# Shaping a nanobody against a HicB-like antitoxin

The target was an archaeal HicB-like antitoxin: MGKPKHYLDIVIVKEKLSTGRPVFVAHCTSLGITSQGSTVEDATKNIKEAIDLYLEECPEKVEEVTSESPPTFSFVEV

The starting nanobody, numbered sequentially along its chain, was: QVQLQESGGGLVQAGESLRLSCAASGGTSSLKAMGWFRQAPGKEREFVASIHNDGGITYAMDFVKGRFTISRDNSKNTLYLQMNSLKPEDTAVYYCAAQRYNFNFQDPRFYAYWGQGTQVTVSS

Computed backbone of the complex, before any changes:
Amino acid sequence: MGKPKHYLDIVIVKEKLSTGRPVFVAHCTSLGITSQGSTVEDATKNIKEAIDLYLEECPEKVEEVTSESPPTFSFVEV
Amino acid sequence: QVQLQESGGGLVQAGESLRLSCAASGGTSSLKAMGWFRQAPGKEREFVASIHNDGGITYAMDFVKGRFTISRDNSKNTLYLQMNSLKPEDTAVYYCAAQRYNFNFQDPRFYAYWGQGTQVTVSS
Repeated sequence: MGKPKHYLDIVIVKEKLSTGRPVFVAHCTSLGITSQGSTVEDATKNIKEAIDLYLEECPEKVEEVTSESPPTFSFVEV
Repeated sequence: QVQLQESGGGLVQAGESLRLSCAASGGTSSLKAMGWFRQAPGKEREFVASIHNDGGITYAMDFVKGRFTISRDNSKNTLYLQMNSLKPEDTAVYYCAAQRYNFNFQDPRFYAYWGQGTQVTVSS
């Protein structure tokens, strides 16, 4: 029997380096963790690694900040 | 061993500016990010701002955005914190910190190297 999965939300935004080159920045606001990559895929992989390291060092955060169901995201035009 | 030495602290009046420096030496090629923390008397050490080696991306807490600017001179292995429009609540010991991760961690437990701190006192 598999163990329950825990979910954390991230937001990835495209930013511009001082050199003018694009970068993708991933944010996990629940943990205050940020990572980056040259692609969305890289930024996602990198922030996953950072989250895993954080939760290994701070296991008390798992129950505090995660949910057992994936969150729903919605957007509104302003 | 990586060693960090802060300088530039002092006593200033509210509304004035101050520039902190942090000289890094010893094995610095392994560092991936550097940052500033501060600690006021009776409070926990809090994250102020950080900068990543890869790409120069910077992060800063909302309470200092628009007033503090973090930068780094890689040729001198020196981290800077330009603090403008200082307020009495900015009074604290400011610490330079560094890590070997390419992630921005706001939690001080993830920083392996620390300076001794420099006092910043802002009078009204």

All structures and binding effects described here were computed, not measured.

## CDR3 and the target's helical face

The first variant, F105P, replaced a CDR3 ring that lay against target Ile33, Ala50, Leu53 and Tyr54. It was predicted to be harmful, and the starting design remained the reference. No reliable binding geometry emerged, probably because proline covers little of this hydrophobic patch and constrains the backbone.

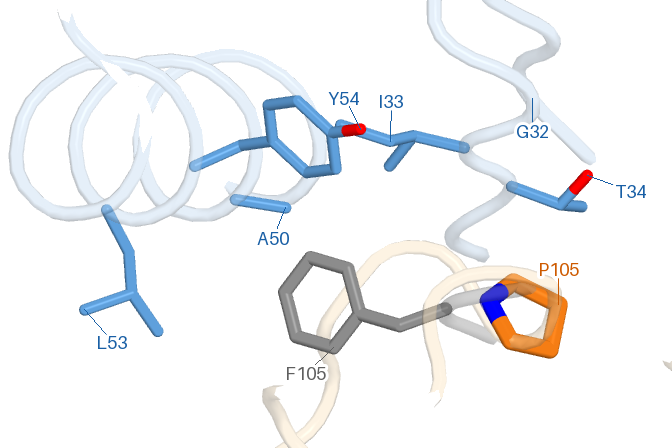
F105P overlaid on the earlier pose near target Ile33, Ala50, Leu53 and Tyr54, with the old side chain gray, the new one orange and the target blue. Each close-up shows one of several predicted models, with close polar atoms joined by dashes; the discussion ignores those that don't recur across predictions.

Y101R exchanged a CDR3 tyrosine touching target Leu53 for a flexible, charged residue. The prediction was that this was harmful. The complex became uncertain, so contacts could not explain the result.

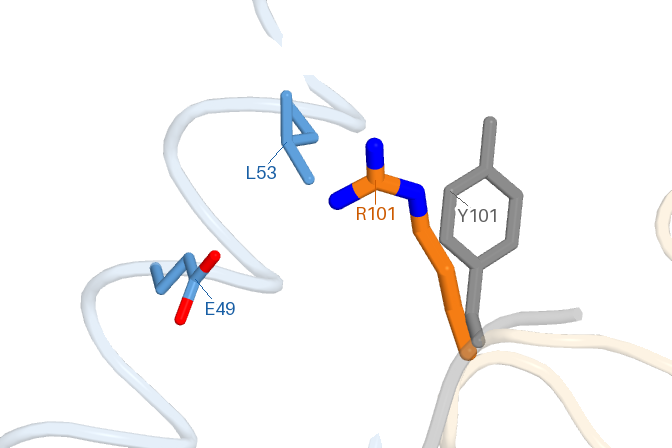
Y101R beside target Glu49 and Leu53.

Y101F/F105Y removed a hydroxyl from the ring on target Leu53 and added one to the ring in the hydrophobic patch. This pair also proved harmful in the prediction and gave no dependable placement. Burying a hydroxyl may be costly, but neither replacement was tested alone.

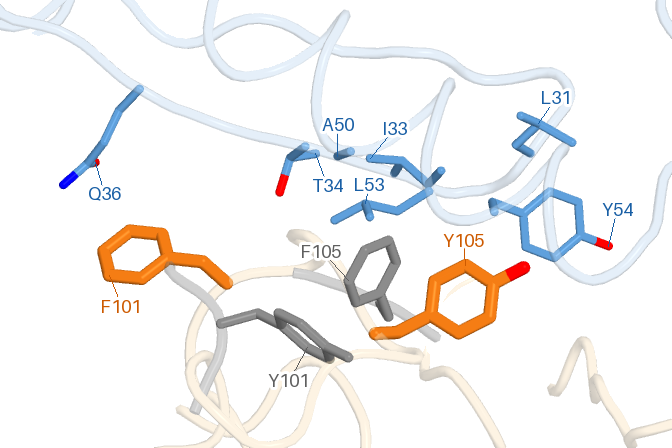
Y101F/F105Y near target Ile33, Ala50, Leu53 and Tyr54.

## The strand edge and its neighbours

N104I altered a CDR3 residue that touched target Thr34 and shared a backbone hydrogen bond with it. The replacement was predicted to be very helpful, and the variant became the reference. Both interactions persisted, while in CDR2, Ile57 gained target Val25 and Tyr59 left Thr34. Isoleucine is β-branched and favors an extended backbone, so it plausibly steadied the pairing with the target strand.

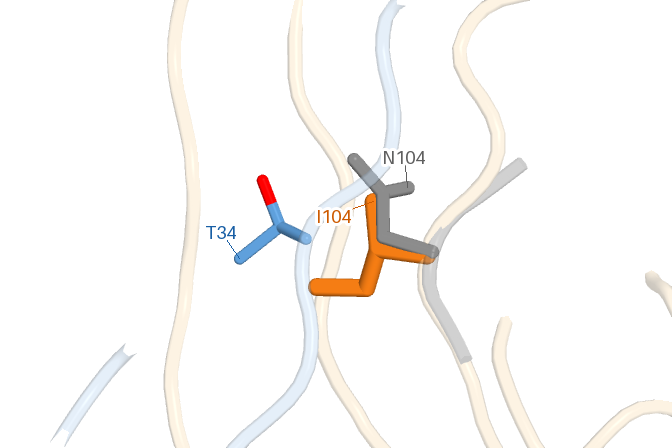
N104I against target Thr34.

I104A/D107P shortened that isoleucine and removed a CDR3 aspartate hydrogen-bonded to target Tyr54. Together they were predicted to be very harmful. With no trustworthy complex to inspect, lost strand preference and a proline-distorted loop were both possible causes.

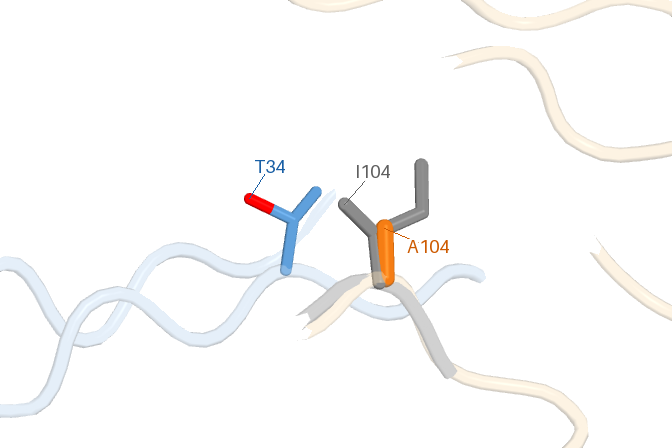
The I104A replacement beside target Thr34.

F105L put a smaller aliphatic side chain in place of the ring spanning target Ile33, Ala50, Leu53 and Tyr54. The computed effect was strongly harmful. Leucine retained only Ile33, and the binder's Phe103 slid from target Asn46 and Glu49 toward Leu53. Hydrophobicity alone was apparently insufficient without the ring's reach.

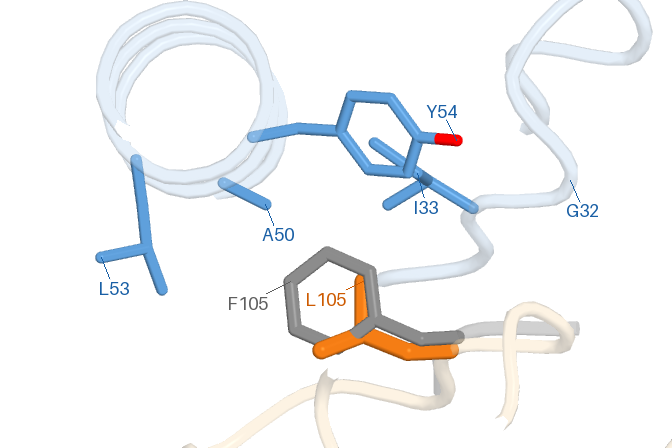
F105L among target Ile33, Ala50, Leu53 and Tyr54.

## CDR2 and the target's sheet

I57N made a CDR2 side chain polar where it rested on target Val25 and Gln36. It was predicted to be very harmful. The binder's position became uncertain, perhaps because an amide is a poor partner for the nonpolar surface around Val25.

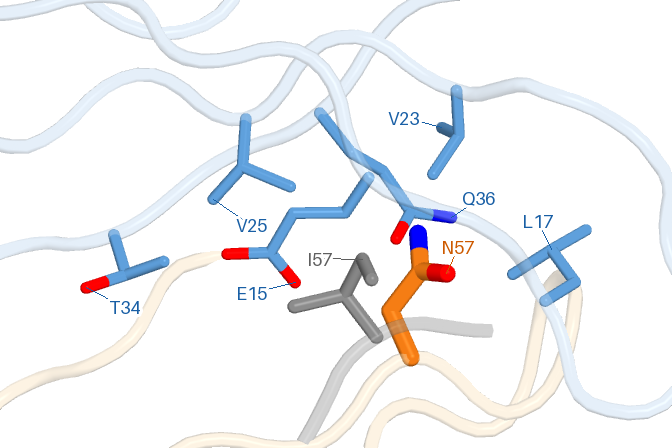
I57N overlaid on the earlier pose near target Leu17, Val23, Val25 and Gln36.

H52F replaced a CDR2 histidine that only grazed target Gln36. Predicted to be helpful, it joined N104I in the reference. The phenyl ring lay along target Thr34, Ser35 and Gln36, although binder Ile57 lost Gln36 and Arg109 lost target Cys58. Broader coverage of the strand probably outweighed those losses, since even polar residues offer carbon surface to a ring.

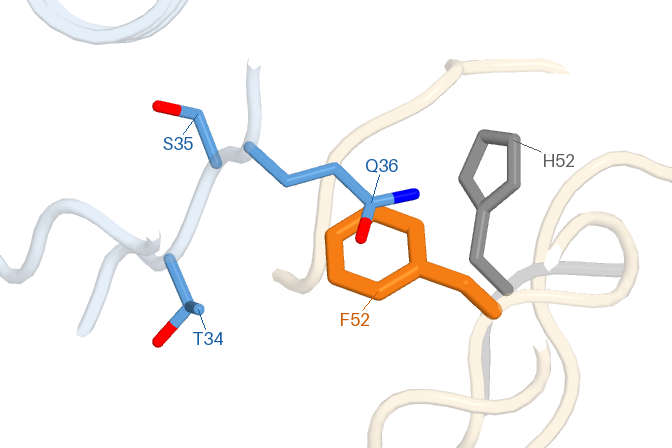
H52F along target Thr34, Ser35 and Gln36.

F52K/F103L removed both that ring and a CDR3 ring contacting target Asn46, Glu49 and Ala50. The combination was very harmful by prediction. Lys52 formed a hydrogen bond to Gln36 but gave up the wider packing, and Leu103 kept only Ala50. Both sites lost coverage, so either could have contributed.

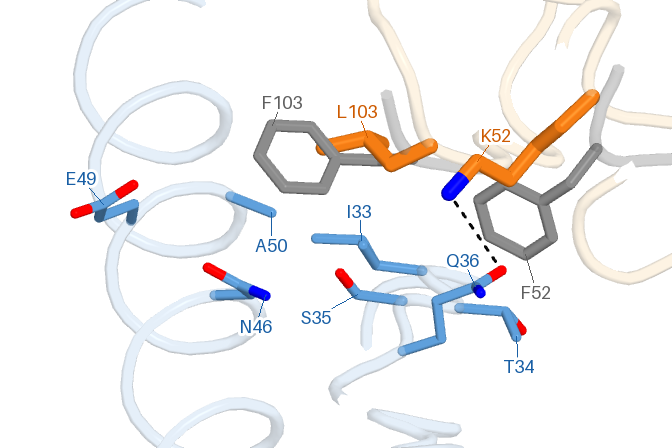
F52K/F103L near target Thr34, Gln36, Asn46, Glu49 and Ala50.

## Between the strand and the helix end

F110V shrank a CDR3 residue lying against target Tyr54 and Glu57. It was predicted to be harmless but brought no gain, so the reference stood. Valine kept both contacts, suggesting that a ring was unnecessary here. Binder Arg109 regained target Cys58 but also approached the like charge of target Lys61.

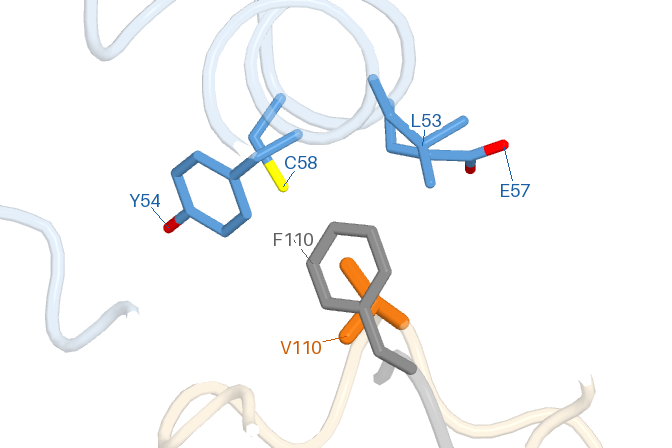
F110V near target Tyr54 and Glu57.

F52H/I104L restored histidine over the target's Thr34–Gln36 stretch and changed the residue paired with Thr34 to its isomer. The modelled result was strongly harmful. His52 hydrogen-bonded to Gln36, while Leu104 lost the backbone bond to Thr34 and moved onto target Ile33, Ala50 and Tyr54. This shift fitted a role for β-branching, although the variant also undid the earlier gain at position 52.

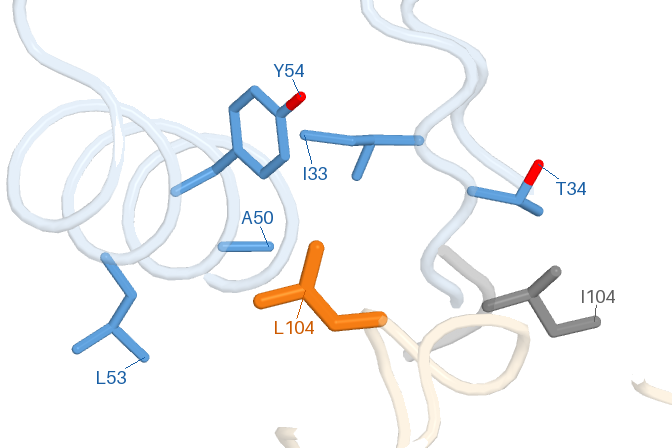
The I104L replacement among target Ile33, Thr34, Ala50 and Tyr54.

D107S shortened the aspartate that touched and hydrogen-bonded to target Tyr54. The prediction showed a harmless change with no advantage, and it was not retained. Serine scarcely reached Tyr54, but binder Arg109 gained a hydrogen bond to the backbone of target Glu57 and contact with Cys58. Either these compensated, or the original bond contributed little.

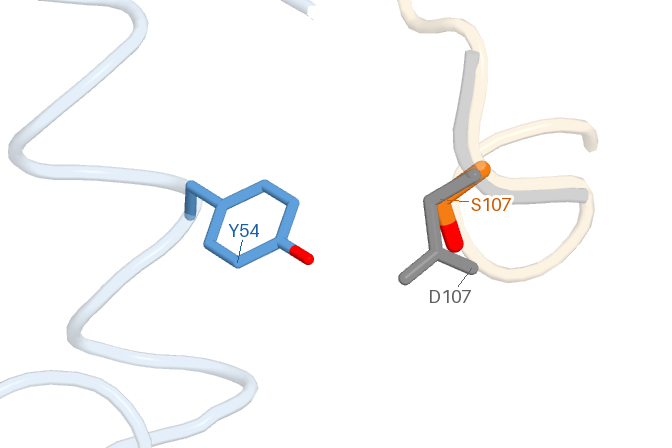
D107S beside target Tyr54.

## CDR1 and the flanks of CDR3

A33V/Y101R enlarged a CDR1 alanine that had no persistent target contact and again replaced the tyrosine on target Leu53. This variant was predicted to be helpful and became the reference. Arg101 still touched Leu53, Val33 made no steady contact, and the backbone of binder Gly55 gained a hydrogen bond to target Ser18. Y101R had been harmful in the starting design, so its effect may have depended on Val33 or on the improvements made since. Neither replacement could be credited alone.

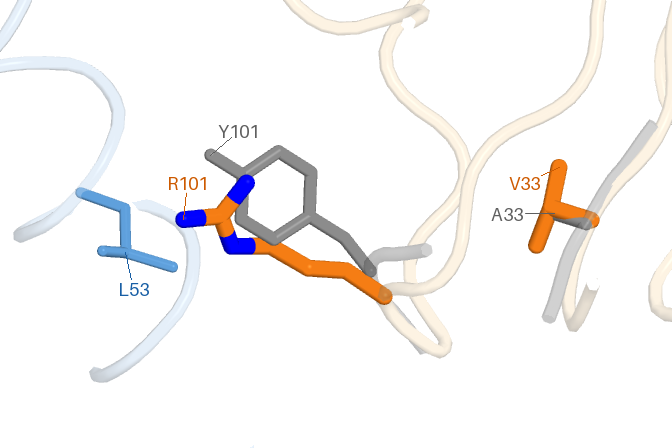
A33V/Y101R with target Leu53.

L31I changed another CDR1 residue without a lasting target contact. It was computed to be harmless, leaving the reference as it was. Isoleucine likewise stayed clear of the target, which probably explained the indifference.

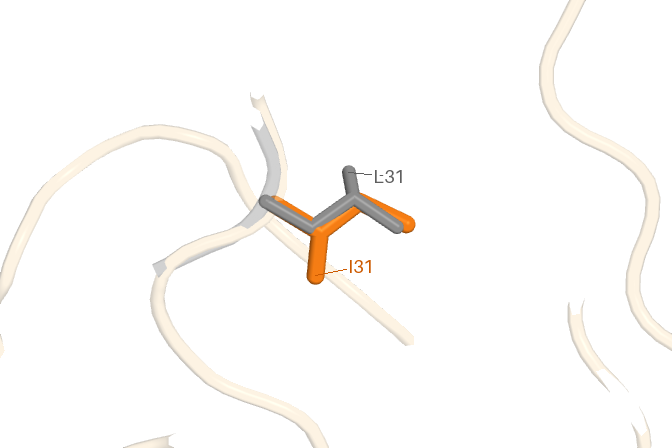
L31I, with no target residue close enough to be drawn.

N102T/I104M altered a CDR3 asparagine that brushed target Gln36 together with the isoleucine paired to Thr34. The two were predicted to be very harmful, and no convincing complex formed. Methionine lacks β-branching, consistent with the other results at position 104, but Thr102 may have shared responsibility.

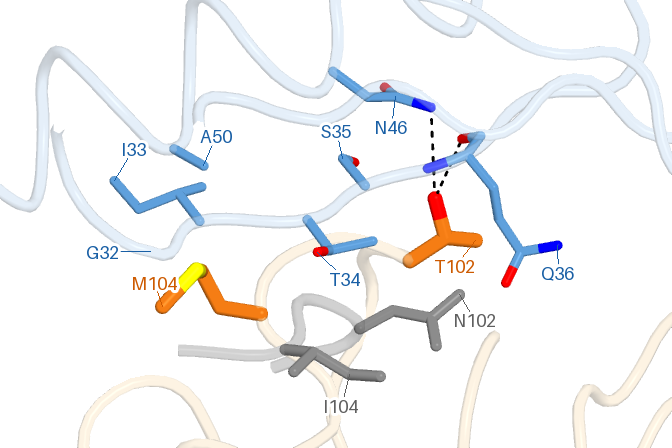
N102T/I104M near target Ile33, Thr34, Ser35 and Gln36.

F110L replaced the ring that now touched target Tyr54, Glu57 and Cys58. It too was predicted to be harmless, with no benefit, and the reference was kept. Leucine held Tyr54 and Glu57 but not Cys58, and binder Arg109 again neared target Lys61. As with valine, modest nonpolar bulk seemed enough.

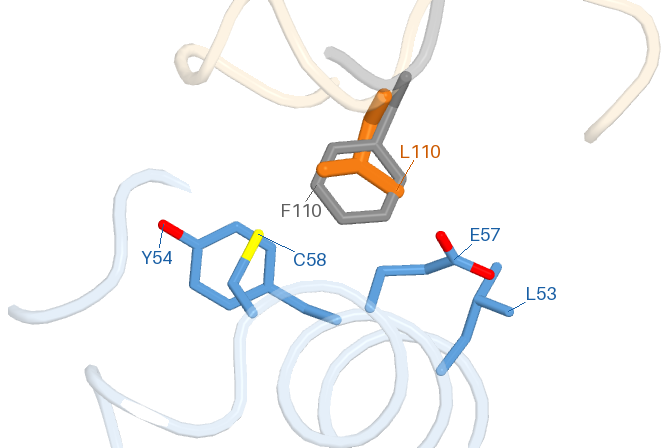
F110L near target Tyr54, Glu57 and Cys58.

## What the target wants from a binder

The best design carried A33V/H52F/Y101R/N104I and was predicted to bind far better than the start, with a confidently modelled interface: QVQLQESGGGLVQAGESLRLSCAASGGTSSLKVMGWFRQAPGKEREFVASIFNDGGITYAMDFVKGRFTISRDNSKNTLYLQMNSLKPEDTAVYYCAAQRRNFIFQDPRFYAYWGQGTQVTVSS

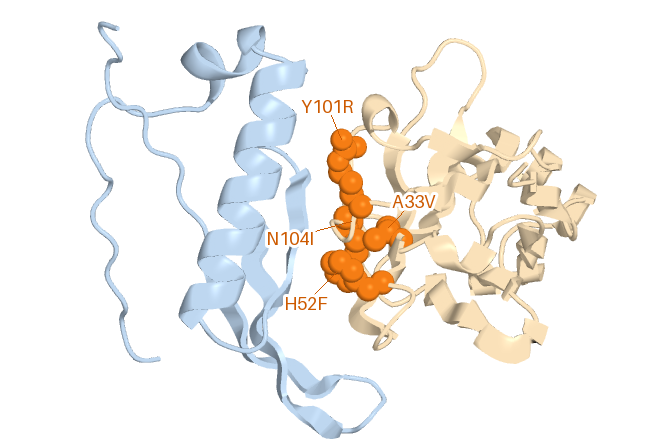
The final complex, with the target pale blue, the binder pale orange and the side chains that differ from the start as orange spheres.

The predictions favored a CDR3 paired backbone to backbone with the target strand, through binder Ile104 at Thr34 and Gln106 at Gly32. Isoleucine at 104 gave the largest gain. Beside it, Phe105 covered the hydrophobic patch of target Ile33, Ala50 and Tyr54, and Phe103 lay against target Asn46, Glu49 and Ala50, though its importance was never isolated. In CDR2, the predictions favored phenylalanine at 52 across target Thr34–Gln36 and nonpolar isoleucine at 57 against target Leu17, Val23 and Val25.

The periphery was more tolerant. Binder position 107 accepted serine, and 110 accepted valine or leucine. Arg109 formed a salt bridge with target Glu60 but was never varied, and arginine at 101 was favored only in the later design, alongside Val33.

The predictions argued against leucine or proline at binder position 105 and a polar amide at 57. Less directly, because the replacements came in pairs, they also discouraged giving up β-branching at 104 or trading the ring at 52 for a hydrogen-bonding side chain.